# Fitting a nanobody to a sarcosine oxidase gamma subunit

The site on this Rhodobacterales protein, from the sarcosine oxidase gamma subunit family, poses a problem of mixed chemistry. Its strands and loops place acidic and basic side chains close together, with a few nonpolar ones among them. A binder has to replace the water around these groups, and a charge that complements one residue may repel its neighbor.

Target sequence: MSDLKPLTPLGGDIARLDQIGVLRIAENPNLAIASLAARKGRSADVAQTVKAALQIELPQPGKSRRTVTHTVWWMGPDQWMLSAEHNAHELLADEVKAIVGDAASVTEQTDAWCCFEVSAHCEHGAASSEAALFALFERLCAVDVSQMVVEDATRTSIHHTGCFLIRKEDGFCVIGPRSSAGSLHHALVEVAGGLG

Starting nanobody (VHH): QVQLQESGGGLVQAGGSLRLSCAASGSSLGGFLMDWDRQAPGKQRELVATIDTGDVMNYADSVKGRFTISRDNAKNTVYLQMNSLKPEDTAVYYCNAVRLSFSGRFEDYWGQGTQVTVSS

Predicted starting complex, target first:
């Protein structure tokens, strides 16, 4: 079989999946990512074309939106990030640019970011997972994650690294600079180990 | 689709040893985090031992020093060596394989369990 595999942001052949107590911390190297910035006066055109082509509404500040195939989160006025499964959307930025045309600037972002999925080990009838997740992030960042609802997306800092934090149904997605993947992973794992 | 089959359970006297096996089929266990959980009658399921994708092992306090998790990727099998068994170790033991799907969701695969009974 081929030995030519892309390395994950942490530099491994296989994406990391760590479990510390009930917490699960997984490297997600499977995202294609593009940024989208509407040109002045064109935000309504961008929203309409994206909704028509991808069946996803552009989120308002502090929010994300997700379909089966795409995720979009707000990153600033008239600016969003989009992601999709890399294997199905290797040229995501080109796809998005074809949809929005001259209404928006679209930039390839896949190699600029790393993503960690954080969840808790959940058994039949176990309800303690959420408390562990909240305890982890309360030690890592200033955001009170117990107040986040599903589809909330916010900026924060984890050990001086600027990140996006997105609340998902079963946990959180942390998206930070790819160059900081090692320090972000270390922070997540070390703080998780200190909880228990 | 990963399928897990536990074996090696049984009746043993306190102080004895057992080795549980969890054989996988349908996919290689490379890239999976593997757990052993247990559930005693009338109690919630608890995490006993974990071996992560980097072969880092973690244990519940109640079994540290007595139990050892390991994996053999060539045999696609995970083991739980249980020494110095106590009556409170009596439970059904479950093997669990965990991965992150391409869509970014955690997926759990469970075996059907194997009974361990420790008599005094």
């Amino acid at each position: 079989m081929s030995d030519l595999k892309p390395l994950t942001p942490l530099g491994g052949d296989i994406a990391r999946l760590d479990q510390i107590g009930v917490l699960r911390i997984a490297e997600n190297p499977n995202l294609a990512i593009a940024s989208l910035a509407a040109r002045k006066g064109r935000s309504a055109d961008v929203a309409q074309t994206v909704k028509a082509a991808l069946q996803i509404e552009l989120p308002q500040p502090g929010k994300s939106r997700r379909t089966v195939t795409h995720t979009v989160w707000w990153m600033g006025p008239d600016q969003w990030m989009l992601s999709a499964e890399h294997n199905a959307h290797e040229l995501l930025a080109d796809e998005v640019k074809a949809i929005v045309g001259d209404a928006a600037s679209v930039t390839e972002q896949t190699d600029a970011w790393c993503c960690f999925e954080v969840s808790a080990h959940c058994e039949h009838g176990a309800a303690s997972s959420e408390a562990a997740l909240f305890a982890l992030f309360e030690r890592l960042c200033a955001v009170d994650v117990s107040q986040m609802v599903v589809e909330d997306a916010t900026r924060t800092s984890i050990h001086h690294t600027g990140c996006f934090l997105i609340r998902k149904e079963d946990g959180f997605c942390v998206i930070g600079p790819r160059s900081s993947a090692g320090s972000l992973h270390h922070a997540l794992v070390e703080v998780a180990g200190g909880l228990g | 689709q990963v399928q897990l089959q536990e074996s090696g359970g049984g009746l043993v006297q306190a102080g004895g040893s057992l080795r549980l096996s969890c054989a996988a089929s349908g996919s290689s266990l490379g890239g999976f985090l593997m757990d052993w959980d247990r559930q005693a009658p009338g109690k919630q399921r608890e995490l006993v031992a974990t071996i992560d994708t980097g072969d880092v092992m973690n244990y519940a306090d109640s079994v540290k020093g007595r139990f050892t998790i390991s994996r053999d990727n060539a045999k696609n099998t995970v083991y739980l060596q249980m020494n110095s068994l106590k009556p409170e170790d009596t439970a059904v033991y479950y093997c669990n394989a965990v991965r992150l799907s391409f869509s970014g969701r955690f997926e759990d695969y469970w075996g059907q369990g194997t009974q361990v009974t420790v008599s005094s």

Numbering runs sequentially along each chain, not by an antibody scheme. All structures and outcomes here are computed, and none has been confirmed by experiment. Each mutant is made from, and compared with, the best design so far, called the incumbent.

## G30R/V56D

With G30R in CDR1 and V56D in CDR2, the nanobody is predicted to bind more tightly. Neither original residue has a steady contact. R30 forms a salt bridge with target D13 and lies against I14, while D56 only grazes target R16. Framework W110 loses its packing on target H121. Both new charges complement the nearby target loop, a plausible source of the gain, though their shares cannot be separated. This mutant becomes the incumbent.

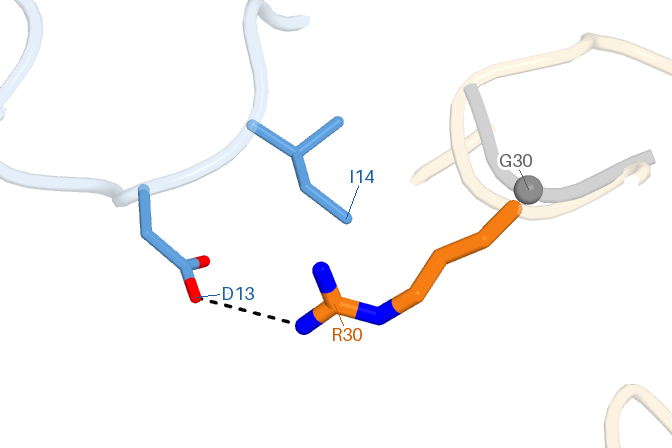
G30R beside target D13 and I14, with the old side chain gray, the new one orange and target residues blue. In every panel, a dashed line is a polar contact in that particular model; the text counts only contacts that most of the models share.

## F106D

F106D, in CDR3, is predicted to destabilize the complex severely. The phenylalanine rests on target L17, R24, A26, E117 and S119, and with aspartate the model finds no reliable binding arrangement. The likely cause is the loss of a broad nonpolar surface, compounded by a negative charge near E117. F106 stays.

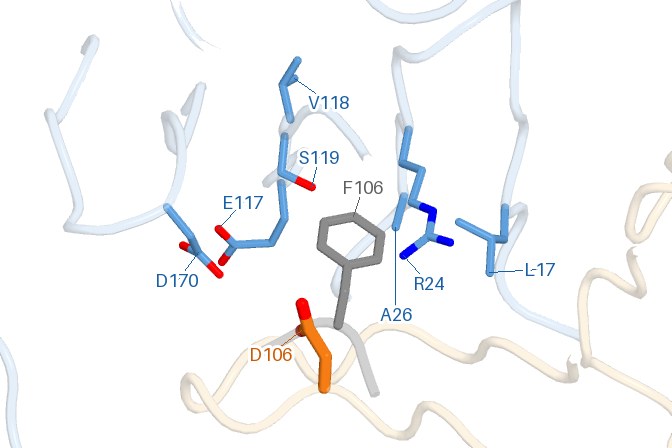
F106D laid onto the earlier design's pose, among target residues including L17, R24, A26, E117 and S119.

## T50I/F102N

The modelled interaction gets stronger with T50I in CDR2 and F102N in CDR3. I50 packs against target Q19, which threonine hardly reached. F102 lay against target N30 and E85, whereas N102 both touches E85 and hydrogen-bonds to it, as suits an amide facing a carboxylate. Binder R105 gains a salt bridge with target D170, while binder D35 and V98 lose contacts with target Q19 and L17, respectively. Either substitution could supply the benefit, and both are carried forward.

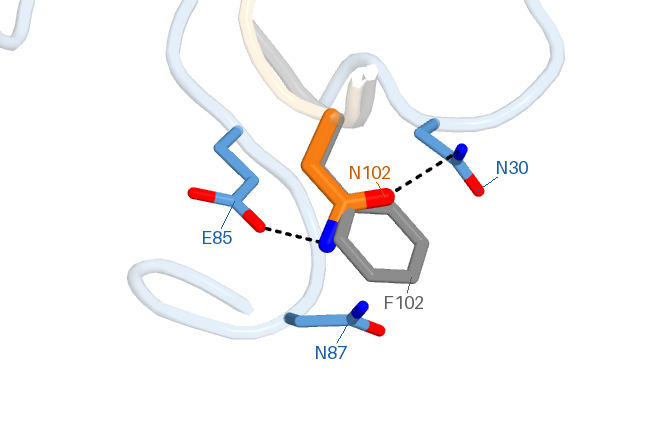
F102N with target N30, E85 and N87.

## V98L/N102Y

The CDR3 pair V98L/N102Y is computed to be unfavorable. L98 adds target L17 to valine's contact with R24. Y102 packs against target N30 and E85, much as phenylalanine did, but lacks the hydrogen bond to E85. The salt bridges that binder D56 and R105 make in the incumbent, to target R16 and D170, also disappear. The extra packing seems not to repay these polar losses, and the incumbent stands.

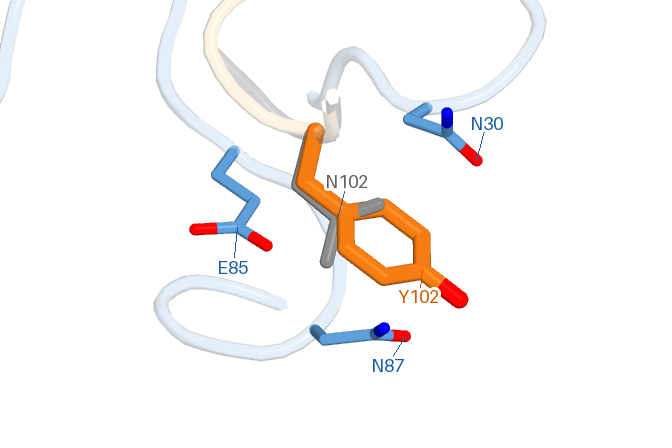
N102Y with target N30, E85 and N87.

## G31A/S103P

Combining G31A in CDR1 with S103P in CDR3 gives a mutant predicted to bind more weakly. Position 31 only brushes target I14 before and after, and position 103 trades a marginal contact with target R66 for one with K168. These contacts do not explain the result, although both substitutions restrict the backbone and could affect loop shape. Neither is kept.

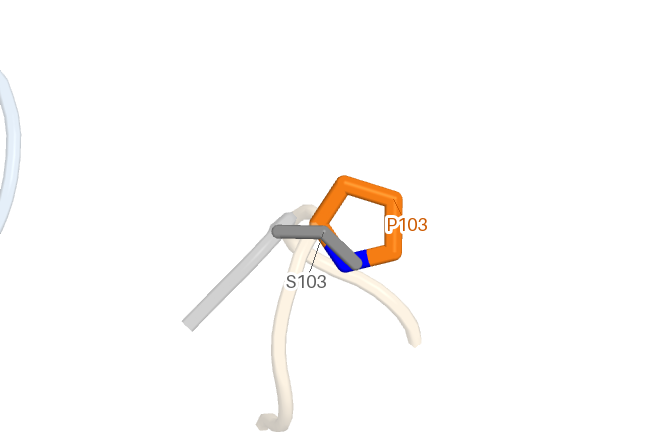
S103P, with no target residue close enough to be drawn.

## N102T

N102T leaves predicted binding essentially unchanged. Threonine's hydroxyl can donate a hydrogen bond as asparagine's amide does, and T102 keeps both the bond and the packing with target E85. Binder R105 loses its salt bridge with target D170 at no evident net cost, suggesting that this bridge is not essential. The incumbent retains N102.

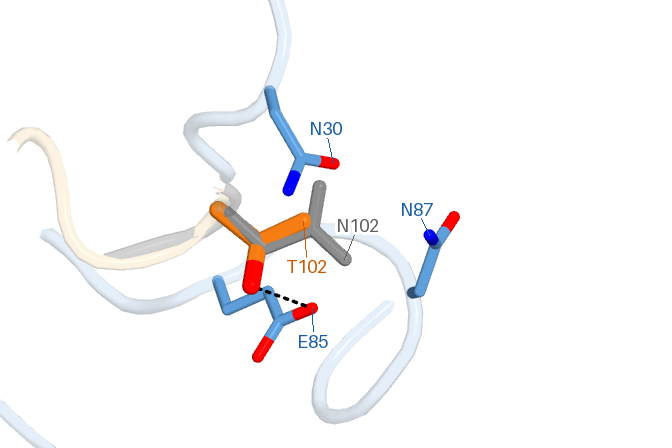
N102T with target N30, E85 and N87.

## D108M

Substituting D108M in CDR3 is predicted to destabilize the complex. Aspartate forms a salt bridge with target R24, whereas the uncharged methionine lies against target H121. Binder V98 also regains contact with target L17. The added packing apparently cannot make up for depriving R24 of its charge partner, so D108 remains.

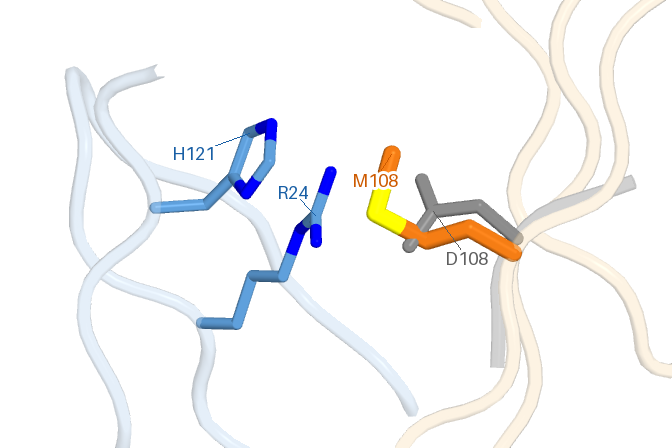
D108M with target R24 and H121.

## T53G

The modelled interaction gets weaker with T53G in CDR2. Threonine packs against target L17 and hydrogen-bonds to its backbone, while glycine makes no lasting contact. The effects spread: binder I50 leaves target Q19, and binder N102 exchanges its contacts with target E85 for a backbone hydrogen bond to N30. T53 probably helps position the whole binder on the target strand, and it is retained.

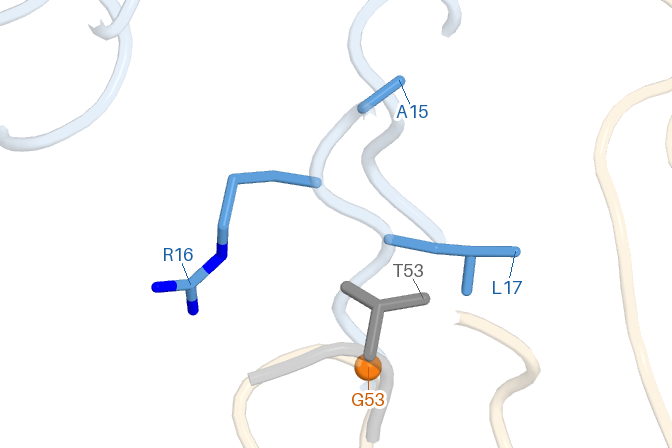
T53G beside target A15, R16 and L17.

## R105Y/F106Y

With R105Y/F106Y in CDR3, the nanobody is predicted to bind much more weakly. Y105 gives up the salt bridge to target D170 and finds no regular partner. Y106 still covers target L17, R24 and A26 and hydrogen-bonds to S119, but no longer packs on E117.

Although binder V98 gains contact with target L17, binder N102, G104 and D108 lose their polar links to target E85, K168 and R24, respectively. This suggests a displaced CDR3, for which either tyrosine could be responsible. The incumbent is unchanged.

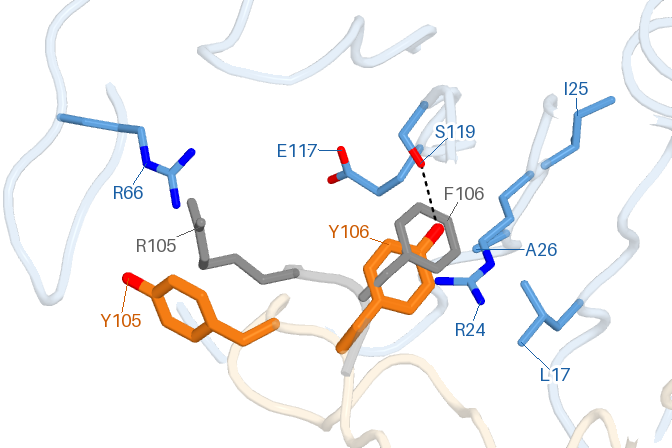
F106Y and R105Y among target residues including L17, R24, A26, R66 and S119.

## L33R/D52G

L33R in CDR1 together with D52G in CDR2 is computed to be highly unfavorable, and no dependable pose emerges. In the incumbent, L33 lies across target L17, D18 and Q19, while D52 pairs with target R16 but sits near the like-charged D18. Arginine may be too long and polar to replace the leucine, and glycine may loosen CDR2. The two effects cannot be told apart, and both substitutions are dropped.

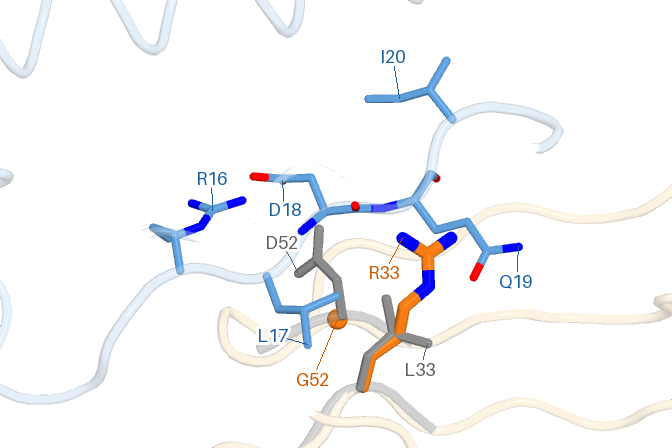
L33R and D52G laid onto the earlier design's pose, beside target R16, L17, D18, Q19 and I20.

## V98R

For V98R in CDR3, the modelled interaction gets far weaker. Valine packs against target R24, whereas arginine hydrogen-bonds to target Q19. Binder N102 leaves target E85 for a backbone bond to N30, and binder G104 loses its bond to target K168. A long, positive side chain near R24 plausibly pushes the loop out of place, at a cost the new bonds do not cover. V98 stays.

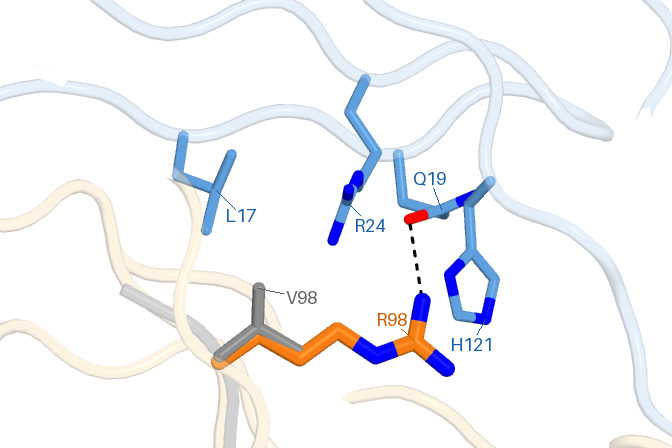
V98R with target L17, Q19, R24 and H121.

## I50G/F106L

The I50G/F106L mutant is predicted to bind more weakly. G50 scarcely reaches target Q19, and L106 keeps target L17 and R24 but loses A26, E117 and S119. New polar contacts link binder D35 to target Q19 and R24, and binder D37 to target H121, yet they seem not to offset the lost packing. Leucine preserves a recognizable interface where aspartate did not, consistent with a need for nonpolar bulk at 106. Its own cost is not isolated here, and the incumbent stands.

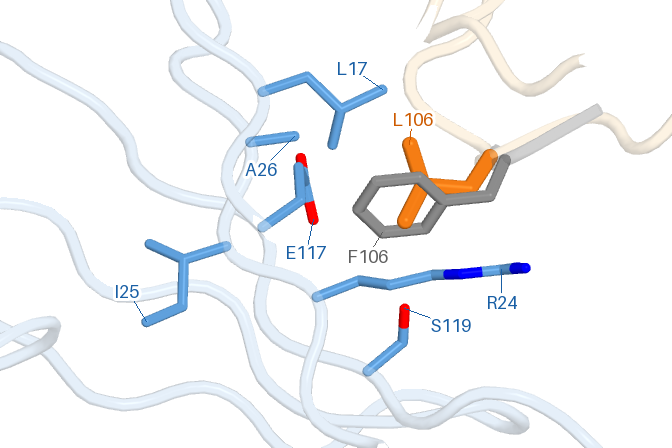
F106L among target L17, R24, I25, A26, E117 and S119.

## R105P

R105P is predicted to destabilize the complex greatly. Arginine's salt bridge with target D170 is removed, and the binder's placement becomes uncertain. Because N102T loses that bridge with little effect, charge alone is an unlikely explanation. Proline also constrains the backbone between binder G104 and F106 and may distort both of their contacts. The substitution is not adopted.

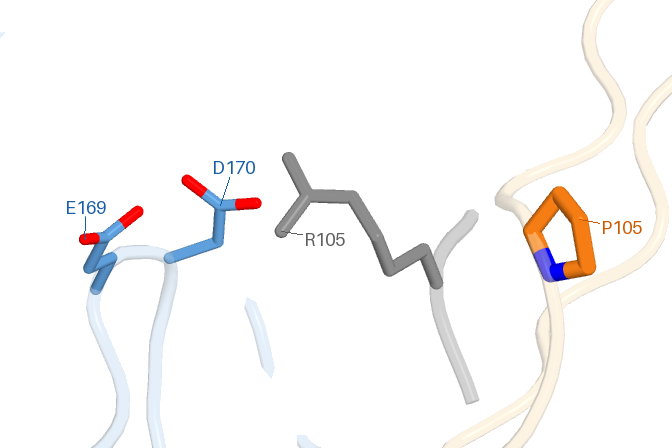
R105P laid onto the earlier design's pose, near target E169 and D170.

## D52S

D52S, in CDR2, is predicted to stabilize the complex. Aspartate forms a salt bridge with target R16 at the price of sitting close to target D18. The neutral serine gives up the bridge and packs against D18. Next door, binder T53 gains a hydrogen bond to the backbone of target A15 and a backbone-to-backbone bond with L17.

Relieving the repulsion probably lets CDR2 settle against the strand, while binder D56 still provides a partner for R16. This mutant becomes the incumbent.

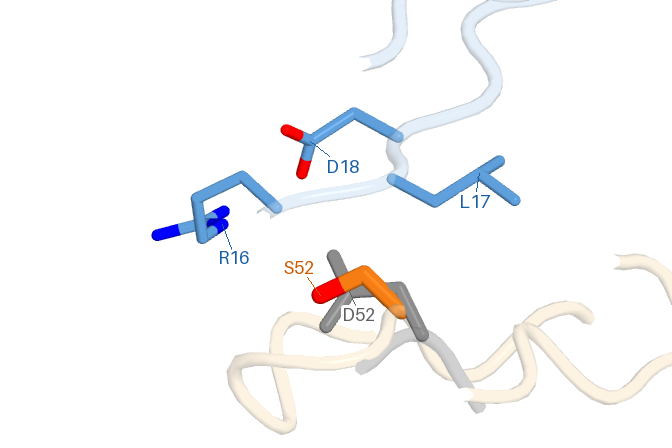
D52S with target R16, L17 and D18.

## L33Y/N102K

The nanobody carrying L33Y/N102K is predicted to bind far more weakly. Y33 touches the same target residues as leucine, L17, D18 and Q19, but binder S52 loses its contact with D18. K102 lies against target E85 without asparagine's hydrogen bond and, despite its opposite charge, forms no salt bridge. Crowding by the ring or a poorly placed lysine could each contribute, though the contacts hardly account for so large a drop. Neither substitution is kept.

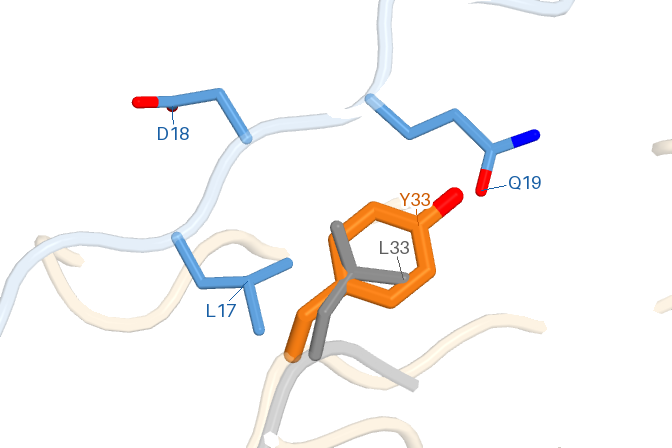
L33Y with target L17, D18 and Q19.

## N58L/G104V

N58L in CDR2 with G104V in CDR3 is computed to be strongly unfavorable, leaving no trustworthy model of the complex. N58 has only a glancing contact with target Q19, whereas the backbone of G104 hydrogen-bonds to target K168. A branched valine may not fit the space or backbone shape that glycine allows, but N58L cannot be excluded as a cause. The incumbent remains.

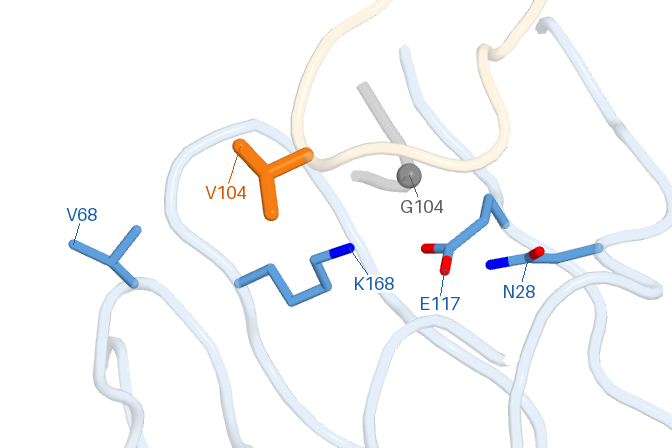
G104V laid onto the earlier design's pose, near target N28, V68, E117 and K168.

## G30R/T50I/D52S/V56D/F102N

The best design overall carries these five substitutions. It is predicted to bind much more tightly than the starting nanobody, with a confidently modelled interface.

Final sequence: QVQLQESGGGLVQAGGSLRLSCAASGSSLRGFLMDWDRQAPGKQRELVAIISTGDDMNYADSVKGRFTISRDNAKNTVYLQMNSLKPEDTAVYYCNAVRLSNSGRFEDYWGQGTQVTVSS

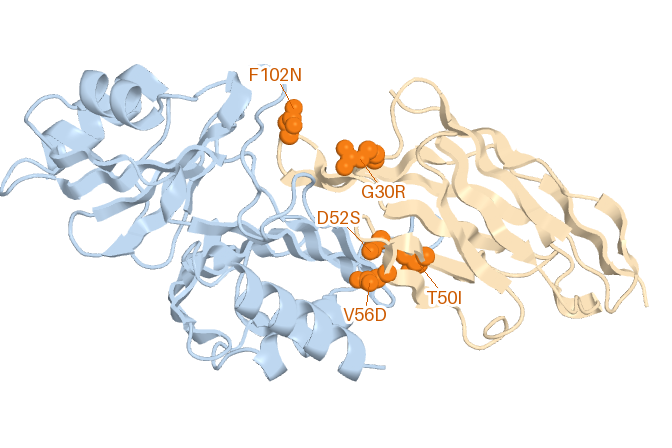
The whole final complex, with the target pale blue, the binder pale orange and the side chains that differ from the start as orange spheres.

## What the target wants from a binder

The predictions favor a nonpolar center, with binder F106 covering target L17, R24, A26, E117 and S119. Compact V98 rests on target R24, and L100, never varied here, covers A26, N28 and E117. Along the target strand from L17 to Q19, the preferred set is binder L33, I50, a small neutral S52 and T53, which bonds to the target backbone.

Around this center, the models favor matched charges: binder D108 with target R24, R30 with D13, and D56 with R16, although the last two were only introduced together. Target E85 appears to suit a short, neutral hydrogen-bond donor, asparagine or threonine, at binder position 102. Keeping G104 and R105 preserves the CDR3 contacts with target K168 and D170.

The predictions argue against aspartate at binder positions 52 and 106, arginine at 98, proline at 105, and removing the side chain at 53 or the charge at 108. Larger residues at 33, 102 and 104 appear only in unfavorable pairs, so they are suspect but not individually ruled out. A salt bridge is best judged with its neighbors, since here one placed beside a like charge is predicted to be worth giving up.